The target is the ribonuclease VapC from Jiangella.

Target sequence: MIIVDASVVAEALRDHTSGYMSVLMTGEAAAPAHVDAEVLSVLRGLVRGGHLKGEDLPAYVEALATAPIDRLDVPVLLSTAVTMFDNLSAYDALYVAAAMHHDARLATRDRGMAQIASRLGVPLVAVT

Starting antibody Fv, numbered sequentially along each chain: VH: QVQLQESGAELVRPGASVKLSCKASGYTFTEYLLNWVKQRPGQGLEWIGNIFPGDGDTNYNQKFKDKATLTVDKSSNTAYIQLSSPTSEDSAVYYCTRAYNARTYWGQGTTLTVSA VL: DIQLTQSPALMSASPGEKVTMTCSASSSGGLKYWYQQKPRSSPKPWIYLASNLASGVPARFSGSGSGTSYSLTISSMEAEDAATYYCQQDSSSSSTFGGGTKLELK

Folding the sequences together gives this model.
Amino acid sequence: MIIVDASVVAEALRDHTSGYMSVLMTGEAAAPAHVDAEVLSVLRGLVRGGHLKGEDLPAYVEALATAPIDRLDVPVLLSTAVTMFDNLSAYDALYVAAAMHHDARLATRDRGMAQIASRLGVPLVAVT
Amino acid sequence: QVQLQESGAELVRPGASVKLSCKASGYTFTEYLLNWVKQRPGQGLEWIGNIFPGDGDTNYNQKFKDKATLTVDKSSNTAYIQLSSPTSEDSAVYYCTRAYNARTYWGQGTTLTVSA
Amino acid sequence: DIQLTQSPALMSASPGEKVTMTCSASSSGGLKYWYQQKPRSSPKPWIYLASNLASGVPARFSGSGSGTSYSLTISSMEAEDAATYYCQQDSSSSSTFGGGTKLELK
């Protein structure tokens, strides 16, 4: 199991030739269910910033909904996530908590999340 | 089974460079951060620094920034600490450690003695 | 760097006594851990993420705290608990250890 965060999923959707798409296509990708809300937020920001055309959003949303990502229950992660609040936002802590709870690897483009995860001994996926 | 096998005890003269090793097994070496810790006889623990073997990225305790150099050899799953210009202050046990899911694993320690 | 101050540096307790030792941080942040060390042995993981017992740690141990104030408690002292206990903080760029609390059997 590889936990992917919104930064990985959003980049994979935007560049399907990237190593991030290869992570999704392993059949091992999973994420806490809040990932979908975070990716939607990223896509909205890209359209409003002029980096995506609004007419392309339906295709990105369909790709997100059909991407081979196992969505994980959030409530079981909450007690672990709060232990990281001095170091991570609640959204970021949930990805790390998911990796800990499921004994999984983590793929992220967020340097702060990666640093805390590595300190906890969550294995980091190298993406090329 | 996870193991951190450290090099054997070292006796060196002051100023003679020394390099201690930590061979990792039982896990994917490149995916886990590895730390070094110093303990002088009868004294507390000091964090020296860490290295991420996947990319060689390091963080150092400012106290050790000019004393210690951390490296890895990915082909042999081995981490190294090199101590420049050793003095009697560097006589200590050196531990390599890594975390796994918030739990830590410690090597057996390497005793370094710098003879006066 | 976050400094950790452990108190007391040295204490003793009789079997059955409640033991509490503290670890104070100069600022908030960092992941908090405790280690037990006996003479001529490497440190043993004892408590992780401030309050979770490491594998094999007796249930008489507990950890608590947040922000800048942390404690380790033994509900009823046993002879085998005589050791030095270290707290650690582990942040994104650095780590520090407290000076230790030596717990002796009285």

All structures and binding outcomes here are computed predictions, not measurements.

## Round 1

VH Leu33 rests against the target's Ser118 and Arg119 (residues without VH or VL are always the target's). VH Asp55 has no steady contact, and VL Ser93 grazes Arg119. Is binding tighter, looser or the same with tryptophan in place of VH Leu33, asparagine in place of VH Asp55 and threonine in place of VL Ser93?

Much looser, by prediction. No reliable complex emerges, possibly because tryptophan is too bulky for leucine's space.

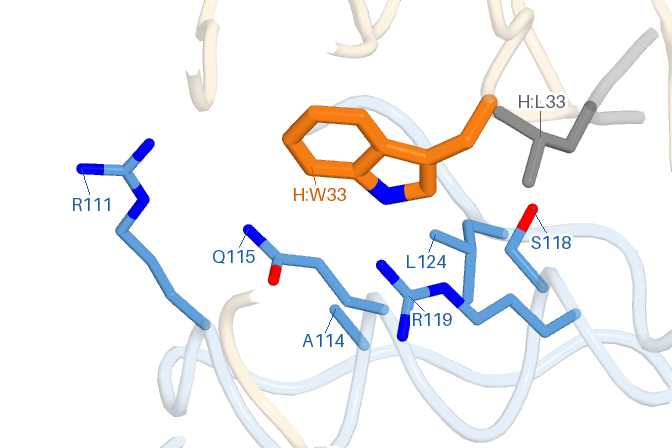
Tryptophan in place of VH Leu33 near Ser118 and Arg119, with the old side chain gray, the new one orange and target residues blue. Each close-up shows one of several predicted models, with close polar atoms joined by dashes; the text goes by what most predictions agree on, which may be fewer bonds.

## Round 2

VH Tyr32 lies against Gly121 and Pro123. With phenylalanine in its place, and threonine in place of VL Ser93 beside Arg119, where does the variant stand against the parent sequence, the best design so far?

About level in predicted binding, so the parent stays. Phenylalanine keeps the same contacts, suggesting the hydroxyl is dispensable, while threonine only brushes Gln115 and Arg119.

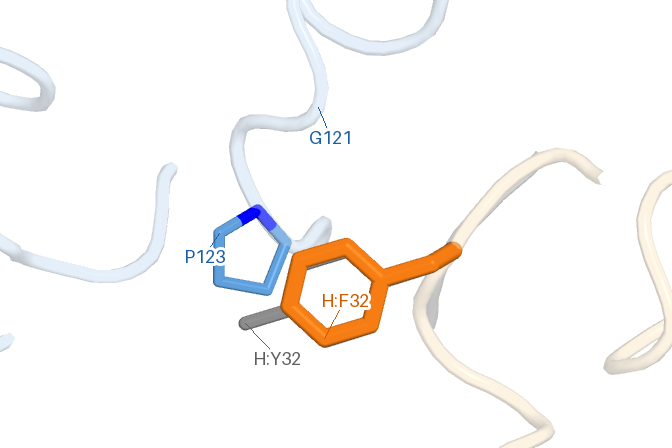
Phenylalanine in place of VH Tyr32, beside Gly121 and Pro123.

## Round 3

VH Leu33 touches Ser118 and Arg119, and VH Phe52 touches Leu124. What do valine in place of VH Leu33 and serine in place of VH Phe52 do to the complex?

They greatly weaken predicted binding, leaving no dependable pose. Both side chains shrink, probably giving up nonpolar contact.

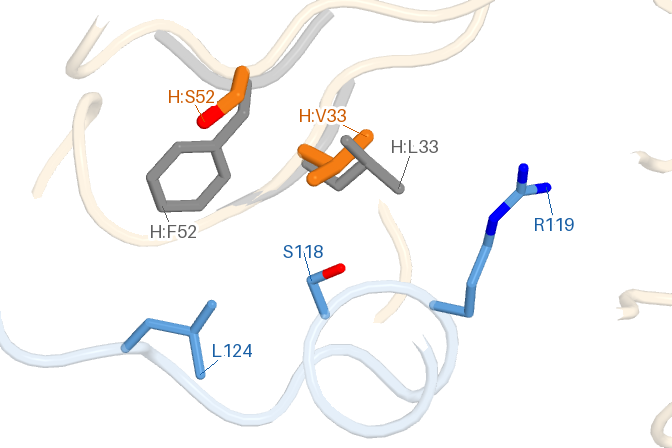
Valine in place of VH Leu33 and serine in place of VH Phe52, overlaid on the earlier pose near Ser118, Arg119 and Leu124.

## Round 4

VH Tyr32 covers Gly121 and Pro123, while VH Ala99 and VL Leu31 meet Leu120. Is it a good idea to put leucine in place of VH Tyr32, serine in place of VH Ala99 and asparagine in place of VL Leu31?

A bad idea: predicted binding plunges, and the model finds no convincing placement. Surrounding the greasy Leu120 with polar groups may be costly.

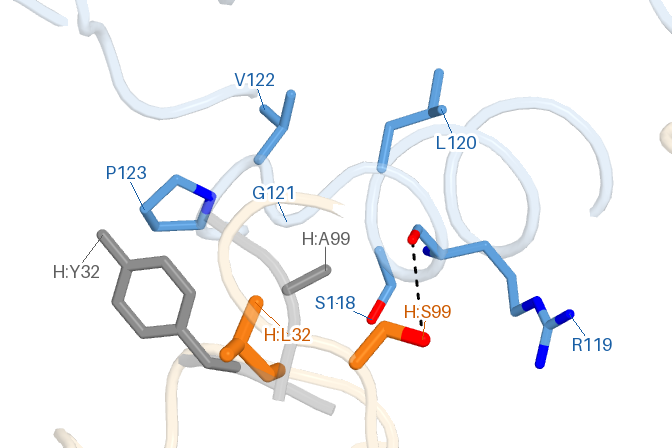
Leucine in place of VH Tyr32 and serine in place of VH Ala99, near Leu120, Gly121 and Pro123.

## Round 5

VH Tyr32 contacts Gly121 and Pro123, VH Tyr100 hydrogen-bonds to Asp103, and VH Ala102 pairs backbones with Leu120. Should phenylalanine in place of VH Tyr32, arginine in place of VH Tyr100 and phenylalanine in place of VH Ala102 go forward?

No; they sharply undermine predicted binding, and no credible pose remains. VH Phe32 is tolerated in round 2, so suspicion falls on the other two, which may crowd CDR-H3.

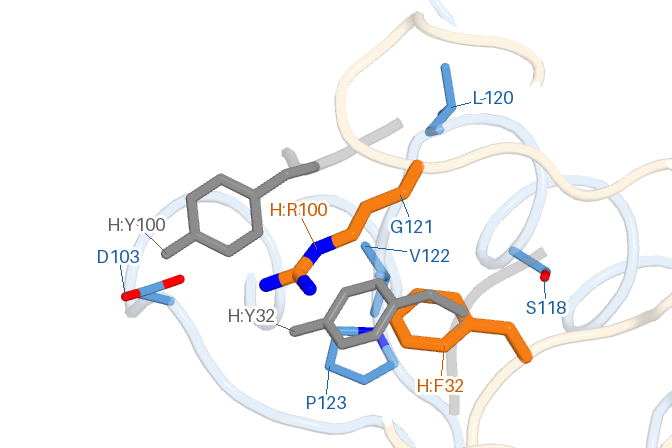
Phenylalanine in place of VH Tyr32 and arginine in place of VH Tyr100, near Asp103, Gly121 and Pro123.

## Round 6

VH Tyr32 lies on Gly121 and Pro123, VL Gly29 skims Asp86 and Asn87, and the VL Ser94 backbone bonds to Arg119. What is the verdict on asparagine in place of VH Tyr32, glutamine in place of VL Gly29 and arginine in place of VL Ser94?

Predicted binding is about the same, and the parent stays. Asparagine still touches Pro123, glutamine remains peripheral, and arginine keeps the backbone bond, which needs no particular side chain.

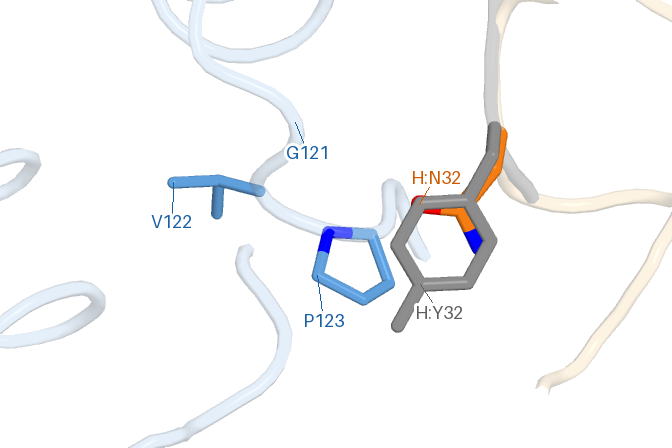
Asparagine in place of VH Tyr32, beside Gly121 and Pro123.

## Round 7

VH Tyr100 bonds to Asp103, VL Leu31 touches Leu120, and the VL Ser91 backbone bonds to Arg119. Where do histidine in place of VH Tyr100, methionine in place of VL Leu31 and glycine in place of VL Ser91 leave the design?

Ahead in predicted binding, and all three join the parent sequence. Histidine and glycine preserve the old hydrogen bonds, while methionine reaches Ile116 as well as Leu120. Its flexible, nonpolar chain plausibly suits this helix face, though no change is tested alone.

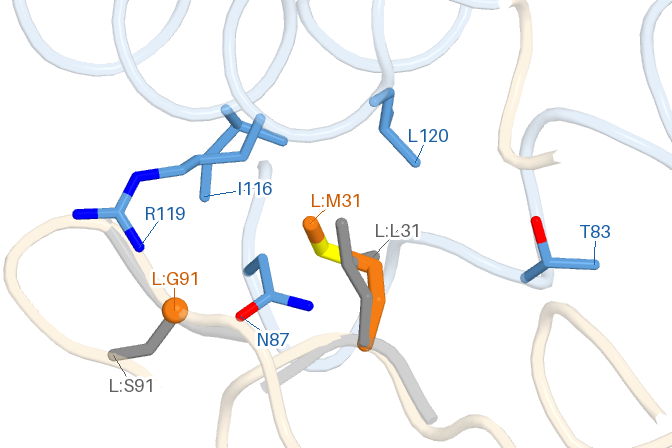
Methionine in place of VL Leu31 and glycine in place of VL Ser91, near Ile116, Arg119 and Leu120.

## Round 8

VH Ala99 grazes Arg119 through Gly121, VH Asn101 hydrogen-bonds to Met100, Asp103, Leu120 and Gly121, and VL Leu49 touches Thr83. How does the complex respond to valine in place of VH Ala99, leucine in place of VH Asn101 and isoleucine in place of VL Leu49?

It is predicted to weaken severely, with no trustworthy pose. Leucine cannot make asparagine's side-chain hydrogen bonds, which may contribute.

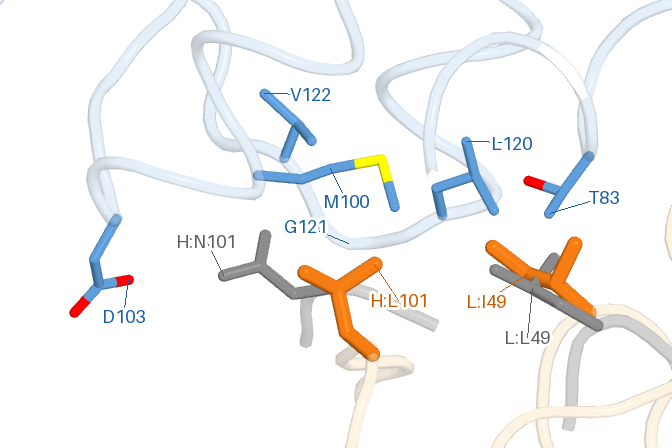
Leucine in place of VH Asn101 and isoleucine in place of VL Leu49, near Thr83, Met100 and Asp103.

## Round 9

VH Glu31 forms a salt bridge with Arg105 and touches Pro123, VH Asn59 brushes Arg119, and VL Gly29 skims Asp86 and Asn87. Are isoleucine in place of VH Glu31, tyrosine in place of VH Asn59 and glutamate in place of VL Gly29 good for binding?

No, predicted binding drops. The pose shifts, isoleucine keeps Pro123, tyrosine meets Arg111, and glutamate grazes the like-charged Asp86. The new packing probably fails to repay the lost salt bridge.

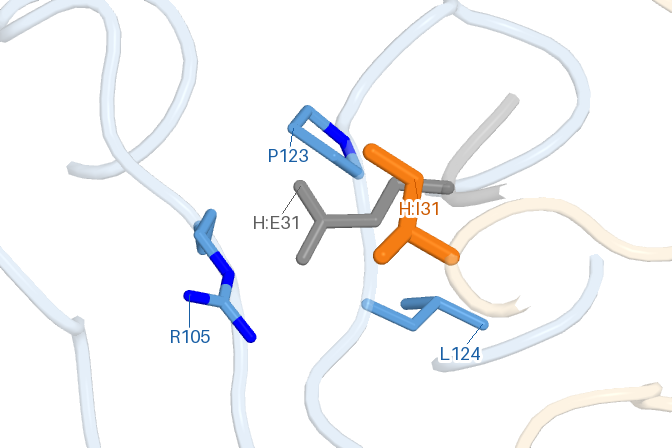
Isoleucine in place of VH Glu31, near Arg105, Pro123 and Leu124.

## Round 10

VH Ala99 barely reaches Arg119 through Gly121, and VH Asn101 bonds to Met100, Asp103 and the backbone of Leu120 and Gly121. Should proline in place of VH Ala99 and lysine in place of VH Asn101 be adopted?

Yes; they boost predicted binding and enter the parent sequence. Proline presses against Arg119, and lysine forms a salt bridge with Asp103 while keeping Met100. Charge pairing and a stiffer loop may outweigh the hydrogen bonds lost elsewhere.

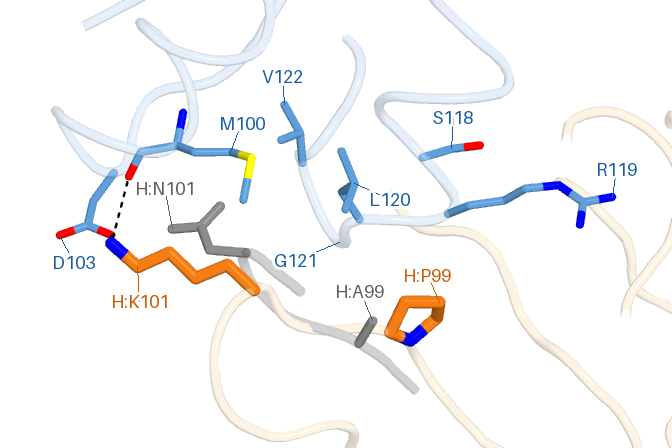
Lysine in place of VH Asn101 and proline in place of VH Ala99, near Met100, Asp103 and Arg119.

## Round 11

VH Phe52 contacts Ser118 and Leu124, VH Lys101 engages Met100 and Asp103, and the VL Gly91 backbone bonds to Arg119. Does binding tighten, loosen or hold with tyrosine in place of VH Phe52, asparagine in place of VH Lys101 and serine in place of VL Gly91?

It loosens greatly in the prediction. Tyrosine bonds to the Leu124 backbone but leaves Ser118, and serine keeps the Arg119 bond. Asparagine loses the Asp103 salt bridge and the Met100 hydrogen bond, a plausible cost.

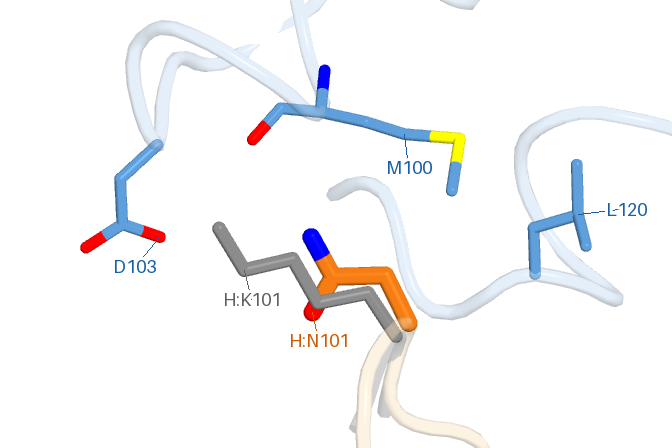
Asparagine in place of VH Lys101, near Met100, Asp103 and Leu120.

## Round 12

VH Leu33 touches Ser118 and Arg119, and the backbones of VL Gly91 and VL Ser94 bond to Arg119. How does a variant with proline in place of VH Leu33, serine in place of VL Gly91 and proline in place of VL Ser94 compare with the parent?

It is predicted to fall far behind. In a shifted pose, VH Pro33 keeps only Ser118, VL Ser91 moves to Ile116, and VL Pro94 has no steady contact. The prolines may distort the loops holding Arg119.

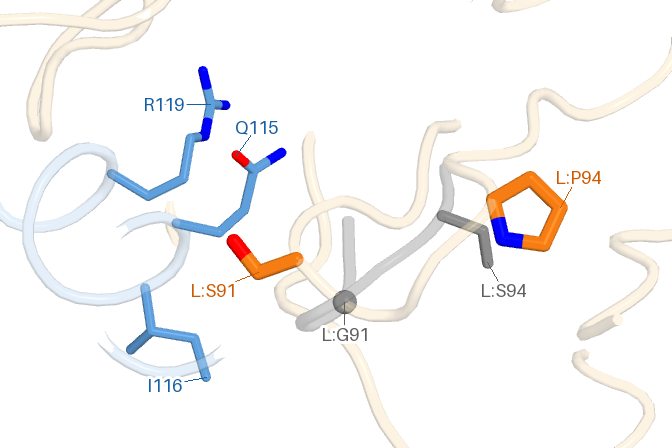
Serine in place of VL Gly91 and proline in place of VL Ser94 near Ile116 and Arg119, with the old binder overlaid on the new pose.

## Round 13

VH Phe52 rests on Ser118 and Leu124, and VH Lys101 pairs with Asp103. What happens with just tyrosine in place of VH Phe52 and asparagine in place of VH Lys101?

Predicted binding weakens greatly. Their contacts match round 11, so that loss does not require the VL change. Either the missing charge or the added hydroxyl could be responsible.

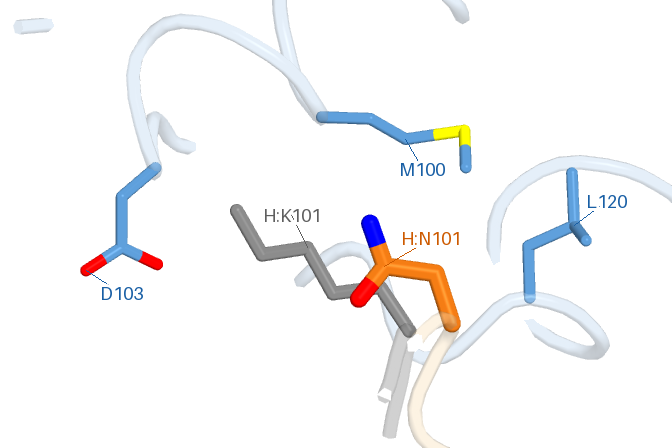
Asparagine in place of VH Lys101, beside Met100 and Asp103.

## Round 14

VL Asp90 packs against Arg119 and forms a salt bridge with it, while the VL Gly91 backbone also bonds to it. Are glycine in place of VL Asp90 and tyrosine in place of VL Gly91 a good idea?

No; predicted binding falls steeply. Both newcomers merely graze Arg119, and VH Leu33 and VL Ser92 lose their hold on it too. Glycine probably leaves a gap that the neighbouring tyrosine cannot fill.

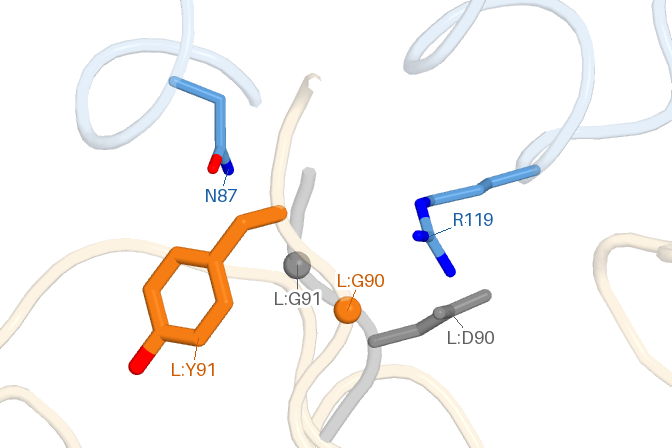
Tyrosine in place of VL Gly91 and glycine in place of VL Asp90, near Asn87 and Arg119.

## Round 15

VH Tyr32 covers Gly121 and Pro123, VL Asp90 pairs with Arg119, and VL Ser93 brushes that arginine. Should phenylalanine in place of VH Tyr32, tyrosine in place of VL Asp90 and tyrosine in place of VL Ser93 be kept?

Yes; predicted binding improves, and they join the parent sequence. The pose shifts: VH Phe32 adds Val122, VL Tyr90 lies against Gln115 and Arg119, and VL Tyr93 skims Gly112 and Gln115. VH Asn50 gains a bond to Gln115. Aromatic packing apparently can replace the salt bridge, though the three changes share the credit.

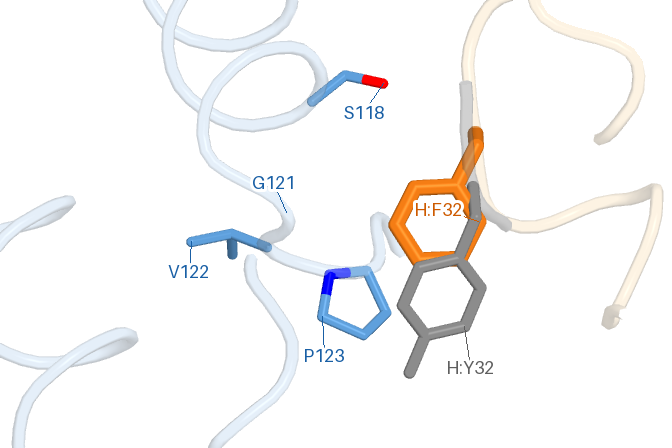
Phenylalanine in place of VH Tyr32, near Gly121, Val122 and Pro123.

## Round 16

VH Pro99 presses on Arg119, while VL Tyr93 and VL Ser94 lightly touch Gln115. What is the verdict on glutamate in place of VH Pro99, asparagine in place of VL Tyr93 and valine in place of VL Ser94?

Predicted binding is much looser. Glutamate gains a salt bridge with Arg119, the asparagine backbone bonds to Gln115, and valine makes no lasting contact. However, VH Lys101 and VH Arg103 lose backbone bonds to Arg119, so proline may have been supporting the loop's shape.

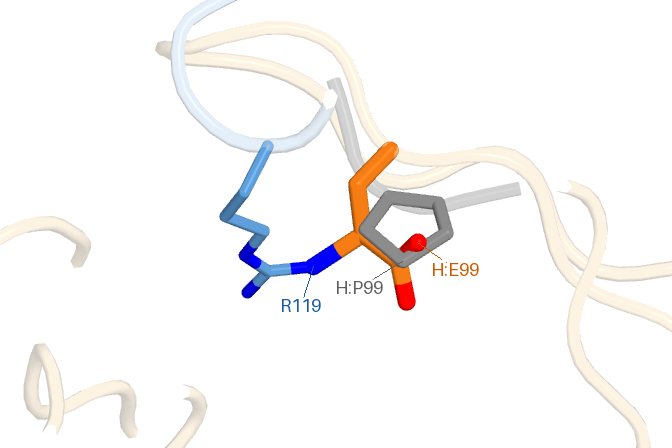
Glutamate in place of VH Pro99, beside Arg119.

## Round 17

VH Phe32 covers Gly121 through Pro123, VL Tyr33 packs against and bonds to Arg119, and VL Ser92 meets Asn87 and Gly112. Where do leucine in place of VH Phe32, proline in place of VL Tyr33 and histidine in place of VL Ser92 rank?

Far behind the parent in predicted binding. Histidine adds Leu88, but leucine moves to Ser118 and proline scarcely reaches Arg119. Uncovering both Arg119 and the Pro123 loop probably outweighs the addition.

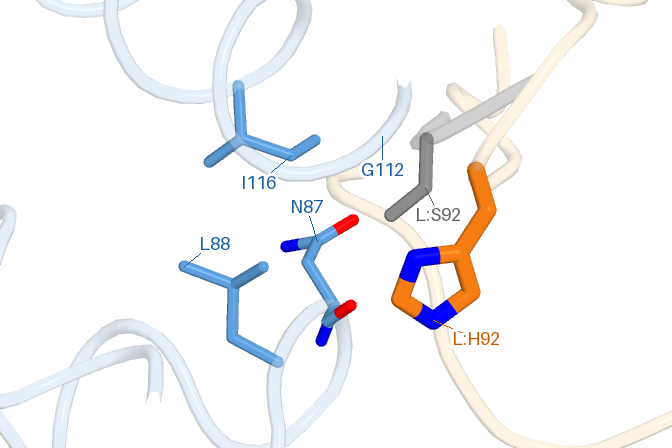
Histidine in place of VL Ser92, near Asn87, Leu88 and Gly112.

## What the predictions favor

The best design comes from round 15 and is predicted to bind far better than the start. It carries VH Phe32, Pro99, His100 and Lys101, and VL Met31, Tyr90, Gly91 and Tyr93.

Final sequence: VH: QVQLQESGAELVRPGASVKLSCKASGYTFTEFLLNWVKQRPGQGLEWIGNIFPGDGDTNYNQKFKDKATLTVDKSSNTAYIQLSSPTSEDSAVYYCTRPHKARTYWGQGTTLTVSA VL: DIQLTQSPALMSASPGEKVTMTCSASSSGGMKYWYQQKPRSSPKPWIYLASNLASGVPARFSGSGSGTSYSLTISSMEAEDAATYYCQQYGSYSSTFGGGTKLELK

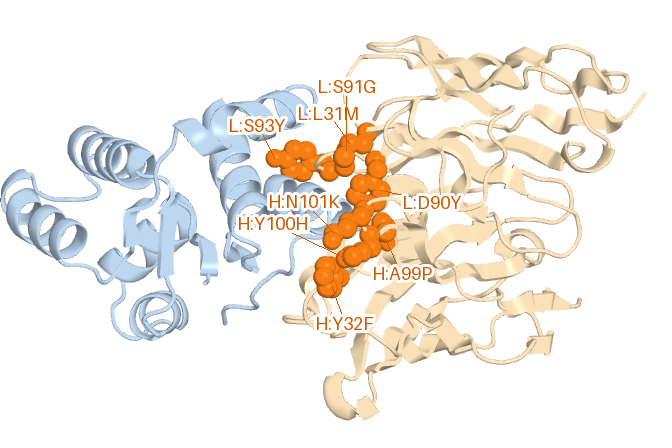
The final complex, with the target pale blue, the binder pale orange and side chains differing from the start as orange spheres.

The predictions favor enclosing the target's Arg119 with VL Tyr33, VL Tyr90, VH Pro99 and hydrogen bonds from CDR-H3. Nearby, Ile116 and Leu120 suit the flexible, nonpolar VL Met31, while Gln115 takes hydrogen bonds from VH Asn50 and VH Asn59. VH Leu33 fits against Ser118, and phenylalanines at VH 32 and 52 cover Gly121 through Ala126. Acidic VH Glu31 and VH Asp57 answer Arg105 and Arg111. Lysine appears preferable at VH 101, although its Asp103 salt bridge is absent from the final pose.

Since the changes come in groups, the cautions are inferences: avoid resizing VH Leu33, making VL 31 polar, removing the charge at VH 31, or stripping away the side chains around Arg119. A new salt bridge is not enough if the surrounding backbone bonds are lost.